Biochemist: The target is anthranilate phosphoribosyltransferase from Pahsextavirus: MYTNEMLEQVLTAMLDSGSIHEDTCHALLATNTKMIPRIGKFVEQGTLSIKTANSIMAGLRQLRANR

The starting antibody Fv, with heavy (HC) and light (LC) chains each numbered sequentially, is: VH: EVQLVESGPSLVKPSQTLSLTCSVTGDSVTSRAWNWIRKFPGNKLEFMGYIDPDGDTYYKPSLKSRISITRDTSKNQYFLQLNSVTAEDTATYYCARSLSNSPDEIAPFDYWGQGTSVTVSS VL: DIQMTQTTSSLSASLGDGITISCRASQDIDNALNWYQQKPDGTVKLLIYYTLFLYSGVPSRFSGSGSGTDYSLTISNLEQEDIATYFCQQSYNRRLTFGGGTKLEIK

Structure prediction before any mutation:
């Protein structure tokens, strides 16, 4: 299961490296839906690229694996 | 809702040009990349090419000498022309929209037409 | 070109079962792997894109997994409407290629 706490960790690292906009991070964290469908919906709306969505998921998988 | 409908002849003679139209409703032909795919007898799918939001085209290299993809923004349609057809071009032809609205991003196809069957025969 | 292989051309399963369809790429495609459903009436729908993302409106009993060269589509709790042929497709490069398809039948 992916949590907003995990998402925030991933997004913070991506903000620090400049690979995502702050407004997109806020919108992703404010959404109260399941993680994978949430990220996919942002791609479908054009507010995330597929590349950025894949990077978010890679980070989430790494955090889950470290637990 | 986005809908795509293929139209054109169902029978084309060898050496002629196959011309197909994709009519799009629910979205603009300038909003995404718009694709042509075909399915051969035996269920093999082949990506043929696309026209992107800027009007630039990409063609599968093996088809590049024979293929043209164009659009008419006033009619919200895009087109396939395939020159010098042979029996090997017999297939069901699909138009499809790319998921991404960025011309630089390679994306899967989120809306497909119903397909139009084309036979190339004497 | 990147070859996409679905070694199982046909599967048979019972209603309510789970099944997994495999797809292998001839090189690493960095999760750029998509799944389509083609119903017997010919309609094609995107199910899963970029290995994991469920397209809007697709039931949650569909899921994807994999990495590198090896990818899978899993369908749990099979329903009659799942009778279809399933195609994988890579979008790693512009020369997009499809797997040969896996036909699902309900016995």
């Amino acid at each position: 299961m992916y949590t907003n706490e995990m998402l925030e960790q991933v997004l913070t690292a991506m903000l620090d490296s400049g690979s995502i906009h702050e407004d997109t991070c806020h919108a992703l964290l404010a959404t109260n839906t399941k993680m994978i469908p949430r990220i996919g919906k942002f791609v479908e709306q054009g507010t995330l690229s597929i590349k950025t969505a894949n990077s978010i998921m890679a980070g989430l998988r790494q955090l889950r694996a470290n637990r | 809702e986005v809908q795509l409908v293929e139209s054109g002849p169902s029978l084309v003679k060898p050496s002629q040009t196959l011309s197909l139209t994709c009519s799009v409703t629910g979205d603009s032909v300038t909003s995404r990349a718009w694709n042509w795919i075909r399915k051969f007898p035996g269920n093999k799918l082949e990506f043929m090419g696309y026209i992107d939001p800027d009007g630039d085209t990409y063609y599968k290299p093996s088809l590049k000498s024979r293929i043209s993809i164009t659009r008419d923004t006033s009619k919200n349609q895009y087109f396939l022309q395939l020159n010098s057809v042979t029996a090997e071009d017999t297939a069901t032809y699909y138009c499809a929209r790319s998921l991404s609205n960025s011309p630089d991003e390679i994306a899967p196809f989120d809306y497909w037409g119903q397909g139009t069957s084309v036979t190339v025969s004497s | 070109d990147i070859q996409m292989t679905q070694t199982t051309s046909s599967l048979s399963a019972s209603l309510g079962d789970g099944i997994t369809i495999s797809c292998r790429a001839s090189q690493d495609i960095d999760n750029a792997l998509n799944w389509y459903q083609q119903k017997p009436d010919g309609t094609v729908k995107l199910l899963i894109y970029y290995t994991l993302f469920l397209y809007s409106g697709v039931p949650s009993r569909f899921s994807g997994s994999g990495s590198g060269t090896d990818y899978s589509l899993t369908i749990s709790n099979l329903e009659q409407e799942d009778i279809a042929t399933y195609f994988c497709q890579q979008s790693y490069n512009r020369r997009l290629t499809f797997g040969g398809g896996t036909k699902l039948e309900i016995k």

Structural biologist: Every structure and binding outcome here is computed rather than measured.

Biochemist: The first candidate changes HC arginine 32 to histidine, HC proline 108 to valine and LC leucine 52 to alanine. The originals respectively graze target Glu44, Ile50, and the Ile36/Met57/Arg61 patch. Is that a gain or a loss?

Structural biologist: A predicted loss. No reliable pose emerges, so the cause is unclear.

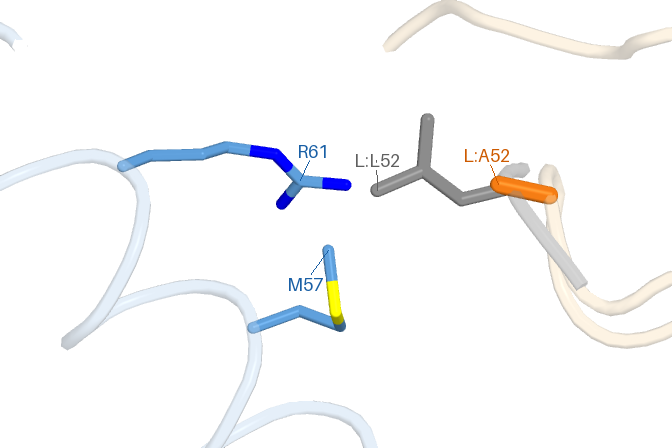
LC leucine 52 to alanine near target Met57 and Arg61, with old side chains gray, new ones orange and target residues blue. In every panel, a dashed line is a polar contact in that particular model; the text goes by what most predictions agree on, which may be fewer bonds.

Biochemist: Try leucine for HC arginine 32, HC isoleucine 106 and LC serine 56. The first two brush target Glu44 and Ile50, while the serine's backbone hydrogen-bonds to Glu44. Does binding rise?

Structural biologist: No, it is predicted to fall, with no trustworthy pose. Greasy side chains may suit Glu44's surroundings poorly.

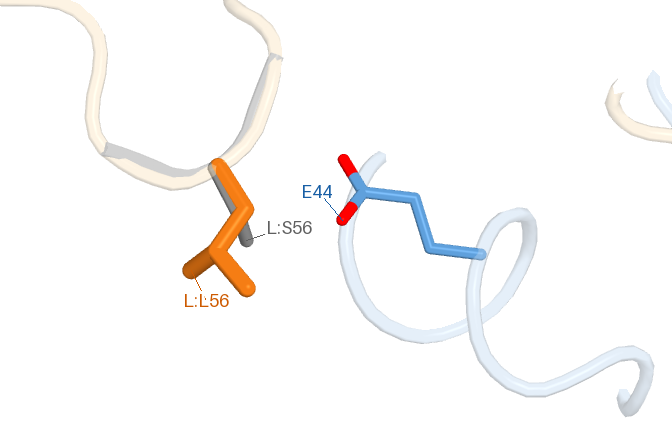
LC serine 56 to leucine, overlaid on the parent's pose beside target Glu44.

Biochemist: Next come HC asparagine 101 to arginine, LC leucine 54 to glutamine and LC tyrosine 55 to phenylalanine. The asparagine skims target Gly46, the leucine skims Ile36 and Glu44, and the tyrosine packs against Glu44. Is this deleterious?

Structural biologist: No, it is predicted to be advantageous and becomes the parent. HC Arg101 rests on target Gly46 and hydrogen-bonds to Gln45's backbone. LC Gln54 grazes only Glu44, and LC Phe55 keeps the packing. Arginine's reach may help, though it isn't tested alone.

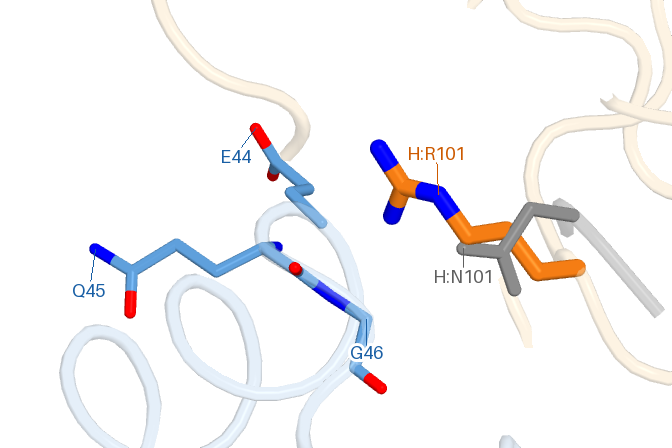
HC asparagine 101 to arginine, with target Glu44, Gln45 and Gly46.

Biochemist: Suppose we change HC arginine 101 to lysine, HC glutamate 105 to serine and LC serine 56 to lysine. Arg101 has those contacts, and Ser56 bonds to target Glu44. Glu105 lies against target Ser49 and Ile50, hydrogen-bonding to the Ile50 and Lys51 backbone. An upgrade?

Structural biologist: No, a predicted downgrade, without a dependable pose. Glutamate suits exposed backbone amides at a helix's start, which serine may be too short to reach, but all three substitutions disturb bonding residues.

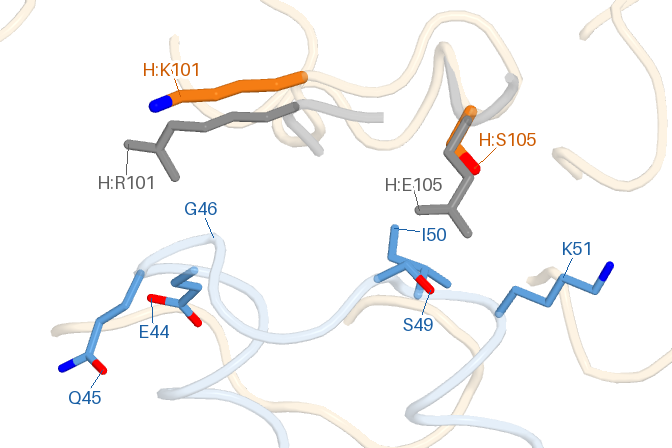
HC glutamate 105 to serine and arginine 101 to lysine, with target Gln45, Gly46, Ile50 and Lys51.

Biochemist: I need something at least as good as the parent. Consider HC serine 102 to threonine, LC tyrosine 49 to valine and LC phenylalanine 55 to tyrosine. Ser102 has no stable contact, and Phe55 leans on target Glu44. Tyr49, in the framework, covers target Val43 and bonds to Gly40's backbone. Does this qualify?

Structural biologist: No, it falls far short in the prediction and finds no convincing pose. I suspect LC Val49, which lacks tyrosine's reach and hydroxyl.

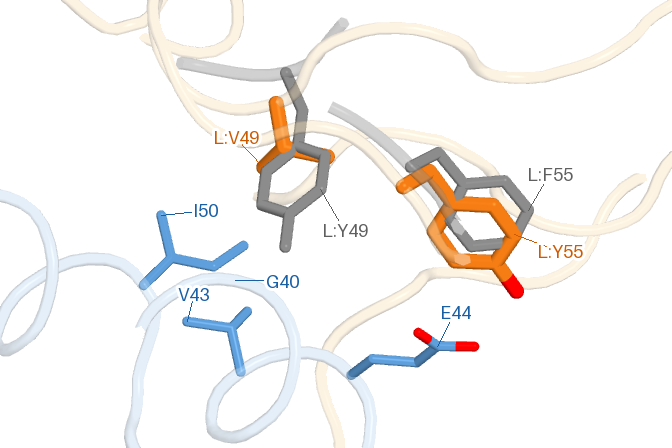
LC tyrosine 49 to valine and phenylalanine 55 to tyrosine, with target Gly40, Val43 and Glu44.

Biochemist: What about HC tryptophan 34 to arginine, HC aspartate 54 to asparagine and LC leucine 52 to valine? Only the leucine reaches the target, lightly, at Ile36, Met57 and Arg61. Gain or loss?

Structural biologist: A predicted gain, and the new parent. LC Val52 packs against target Ile36, plausibly a snugger hydrophobic fit. The HC substitutions make no steady contact but could contribute indirectly.

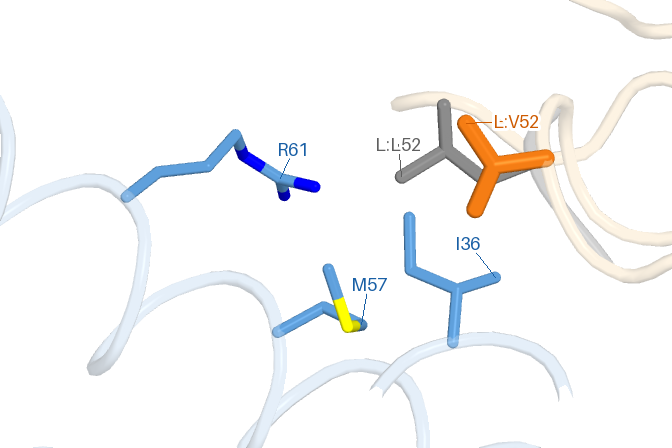
LC leucine 52 to valine, with target Ile36, Met57 and Arg61.

Biochemist: Now take HC aspartate 56 and LC aspartate 30 to asparagine. The former has no lasting contact, and the latter brushes target Asn54. Does binding rise?

Structural biologist: Yes, predicted binding rises, and both carry forward. The contacts stay the same and don't explain it, though shedding negative charge might help.

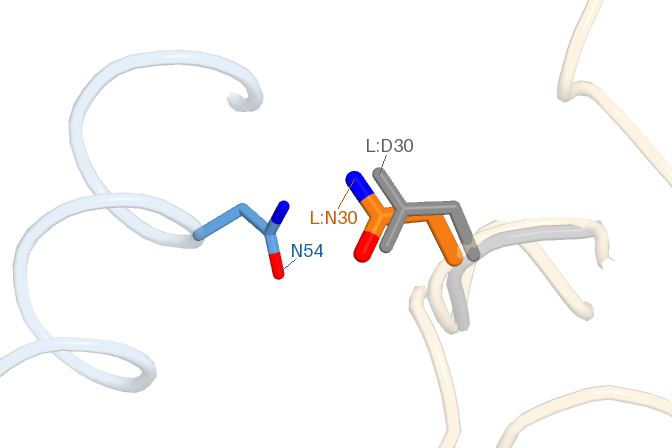
LC aspartate 30 to asparagine beside target Asn54.

Biochemist: In the LC, change tyrosine 49 to arginine, valine 52 to threonine and phenylalanine 53 to leucine. Tyr49 now also packs against and bonds to target Glu44. Val52 meets Ile36, and Phe53 covers Ile36, Ile39, Gly40, Ala53 and Met57. Is that deleterious?

Structural biologist: Yes, severely so in the prediction, with no credible pose. That largely hydrophobic helical surface probably prefers aromatic rings and nonpolar neighbors.

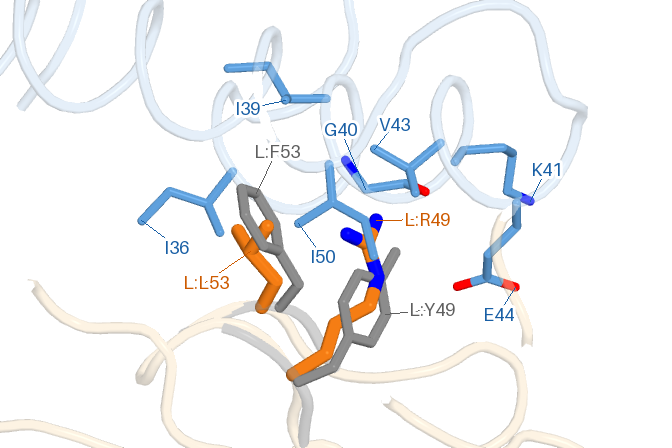
LC phenylalanine 53 to leucine and tyrosine 49 to arginine, overlaid on the parent's pose near target Ile36, Ile39, Gly40 and Val43.

Biochemist: Suppose we only change HC alanine 107 to glycine, where CDR-H3 grazes target Ile50. An upgrade?

Structural biologist: Yes, a predicted upgrade, which becomes the parent. Glycine still just grazes Ile50, but LC Asn30's backbone gains a hydrogen bond to target Asn54. HC Leu99 and Glu105 stop packing against target Glu44 and Ser49, respectively. Added flexibility may let the antibody settle differently.

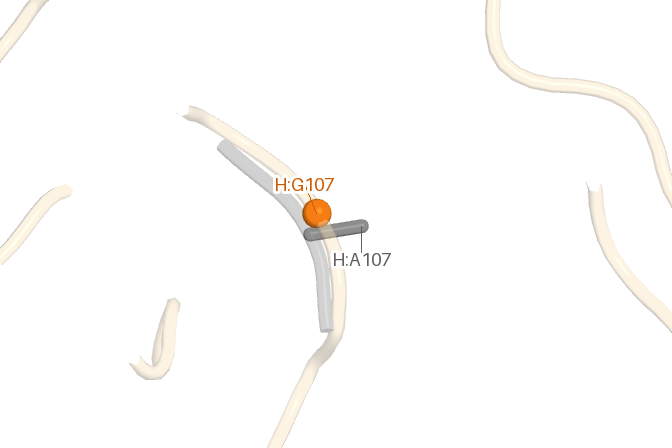
HC alanine 107 to glycine, with no target residue close enough to draw.

Biochemist: LC Ser56 hydrogen-bonds to target Glu44. Is serine 56 to glycine at least as good as the parent?

Structural biologist: Yes, it roughly matches it in the prediction, though the parent stays. Glycine bonds to Glu44 through its backbone, so the hydroxyl seems dispensable.

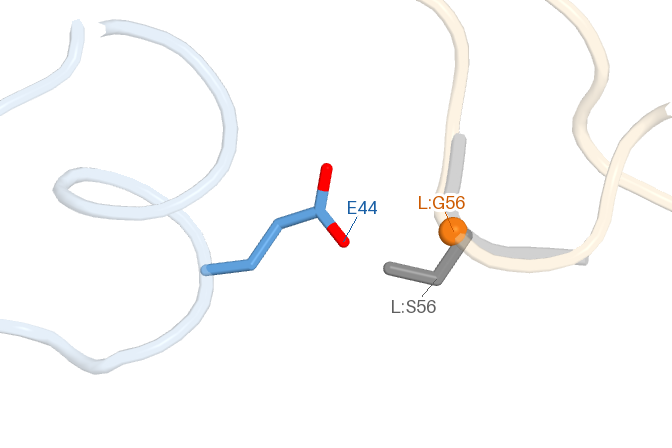
LC serine 56 to glycine beside target Glu44.

Biochemist: In the HC, try leucine 99 to isoleucine, aspartate 104 to threonine and proline 108 to phenylalanine. Leu99 skims target Val43, Glu44 and Ile50, Asp104 has no steady contact, and Pro108 skims Ile50. Gain or loss?

Structural biologist: A large predicted loss. HC Ile99 packs against target Glu44 and HC Phe108 against Ile50, while HC Arg32 and LC Tyr50 gain hydrogen bonds. However, LC Asn30 loses its bond and LC Tyr49 lets go of Glu44, suggesting a shifted fit.

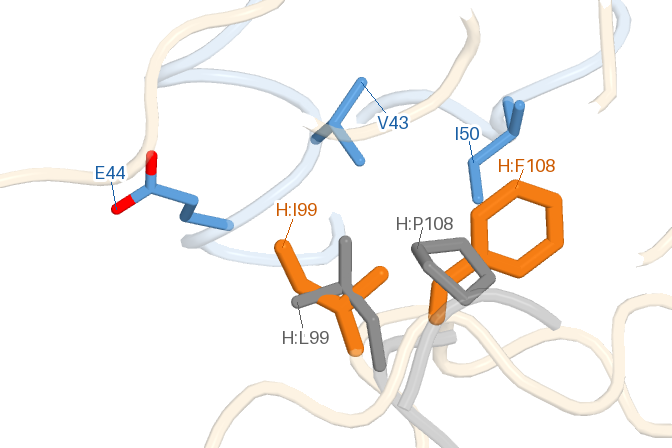
HC leucine 99 to isoleucine and proline 108 to phenylalanine, with target Val43, Glu44 and Ile50.

Biochemist: Does binding rise with just HC proline 108 to glutamate, at that light contact with target Ile50?

Structural biologist: No, predicted binding falls sharply. HC Glu108 presses on Ile50 and HC Glu105 regains target Ser49, but LC Asn30's bond disappears. Proline may hold a loop shape that the replacements cannot.

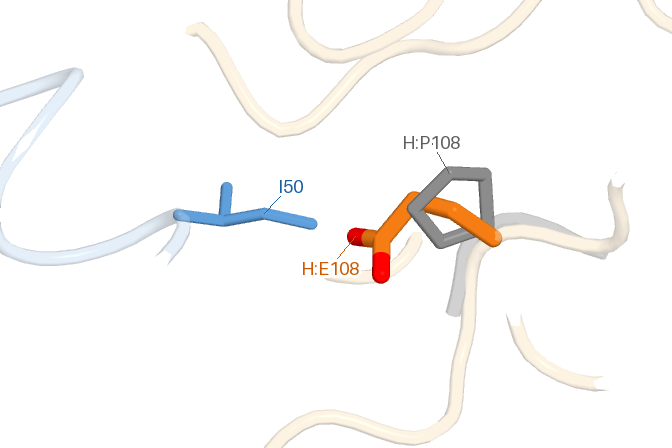
HC proline 108 to glutamate beside target Ile50.

Biochemist: Is HC leucine 99 to valine deleterious alone, where leucine brushes target Val43, Glu44 and Ile50?

Structural biologist: Yes, strongly, by prediction. HC Val99 packs against target Glu44, HC Arg32 bonds to Glu44's backbone, and HC Glu105 regains Ser49, yet LC Asn30's bond goes again. Valine and isoleucine both branch next to the backbone, which may distort this loop.

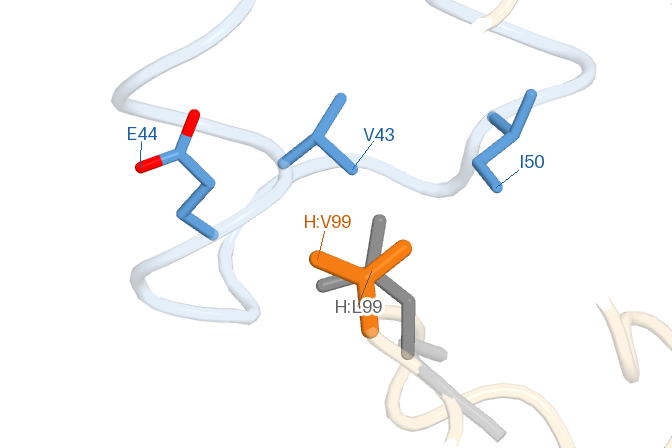
HC leucine 99 to valine, with target Val43, Glu44 and Ile50.

Biochemist: Suppose we combine HC glycine 107 to alanine, LC tyrosine 49 to phenylalanine and LC phenylalanine 55 to valine. Gly107 grazes target Ile50, Tyr49 bonds to Gly40 and Glu44, and Phe55 packs against Glu44. An upgrade?

Structural biologist: No, a predicted downgrade. LC Phe49 packs against target Gly40, Val43 and Glu44 but forms neither bond. LC Val55 only brushes Glu44, and HC Ala107 grazes Ile50. HC Leu99 regains Glu44 while LC Asn30's bond vanishes. The missing hydroxyl, smaller side chain and restored alanine could each cost something.

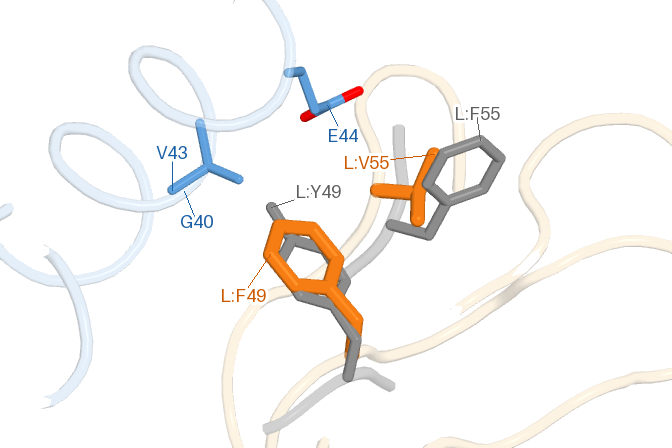
LC tyrosine 49 to phenylalanine and phenylalanine 55 to valine, with target Gly40, Val43 and Glu44.

Biochemist: Take HC leucine 99 to valine, HC glycine 107 to alanine and LC tyrosine 50 to serine. The HC pair touch the target lightly, while Tyr50 lies against target Ile50 and Asn54. Does this at least match the parent?

Structural biologist: No, it is predicted to fall short. LC Ser50 hydrogen-bonds to target Asn54 but loses the ring's packing. HC Val99 has no steady contact, Ala107 grazes Ile50, and Glu105 regains Ser49. LC Asn30's bond and Tyr49's Glu44 contacts disappear, probably outweighing those gains.

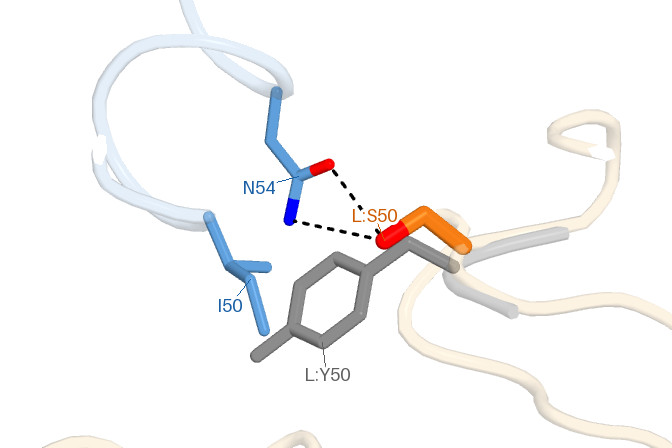
LC tyrosine 50 to serine, with target Ile50 and Asn54.

Biochemist: Which design is best overall?

Structural biologist: The parent that acquired HC Gly107, confidently modelled and predicted to bind far better than the start: VH: EVQLVESGPSLVKPSQTLSLTCSVTGDSVTSRARNWIRKFPGNKLEFMGYIDPNGNTYYKPSLKSRISITRDTSKNQYFLQLNSVTAEDTATYYCARSLSRSPDEIGPFDYWGQGTSVTVSS VL: DIQMTQTTSSLSASLGDGITISCRASQDINNALNWYQQKPDGTVKLLIYYTVFQFSGVPSRFSGSGSGTDYSLTISNLEQEDIATYFCQQSYNRRLTFGGGTKLEIK

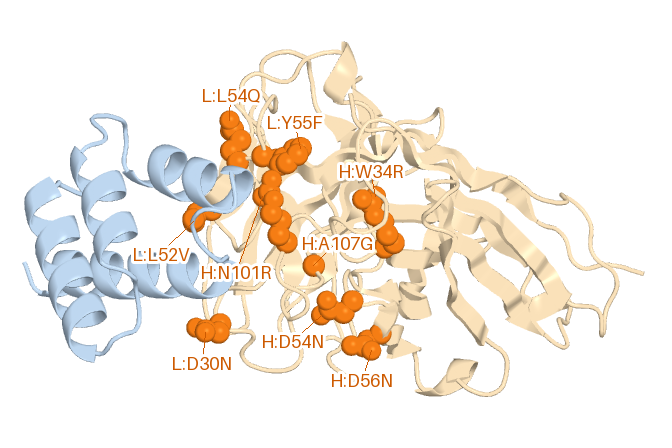
The final complex, with the target pale blue, the binder pale orange and side chains differing from the start as orange spheres.

Biochemist: What does this target want from a binder?

Structural biologist: The predictions favor LC Phe53 and Val52 on the hydrophobic patch around target Ile36, and LC Tyr50 against Ile50 and Asn54. Around target Glu44, they favor LC Tyr49 with its hydroxyl, Phe55's ring, and a small residue at LC 56. HC Glu105 meets the Ile50 and Lys51 backbone, HC Arg101 rests on Gly46, and LC Asn30 bonds to Asn54. Many of these preferences are inferred from combined substitutions.

Single substitutions support glycine at HC 107, leucine at HC 99 and proline at HC 108, despite their faint contacts. The predictions disfavor stripping the LC aromatics or trading CDR-H3's apparent shape for extra local packing.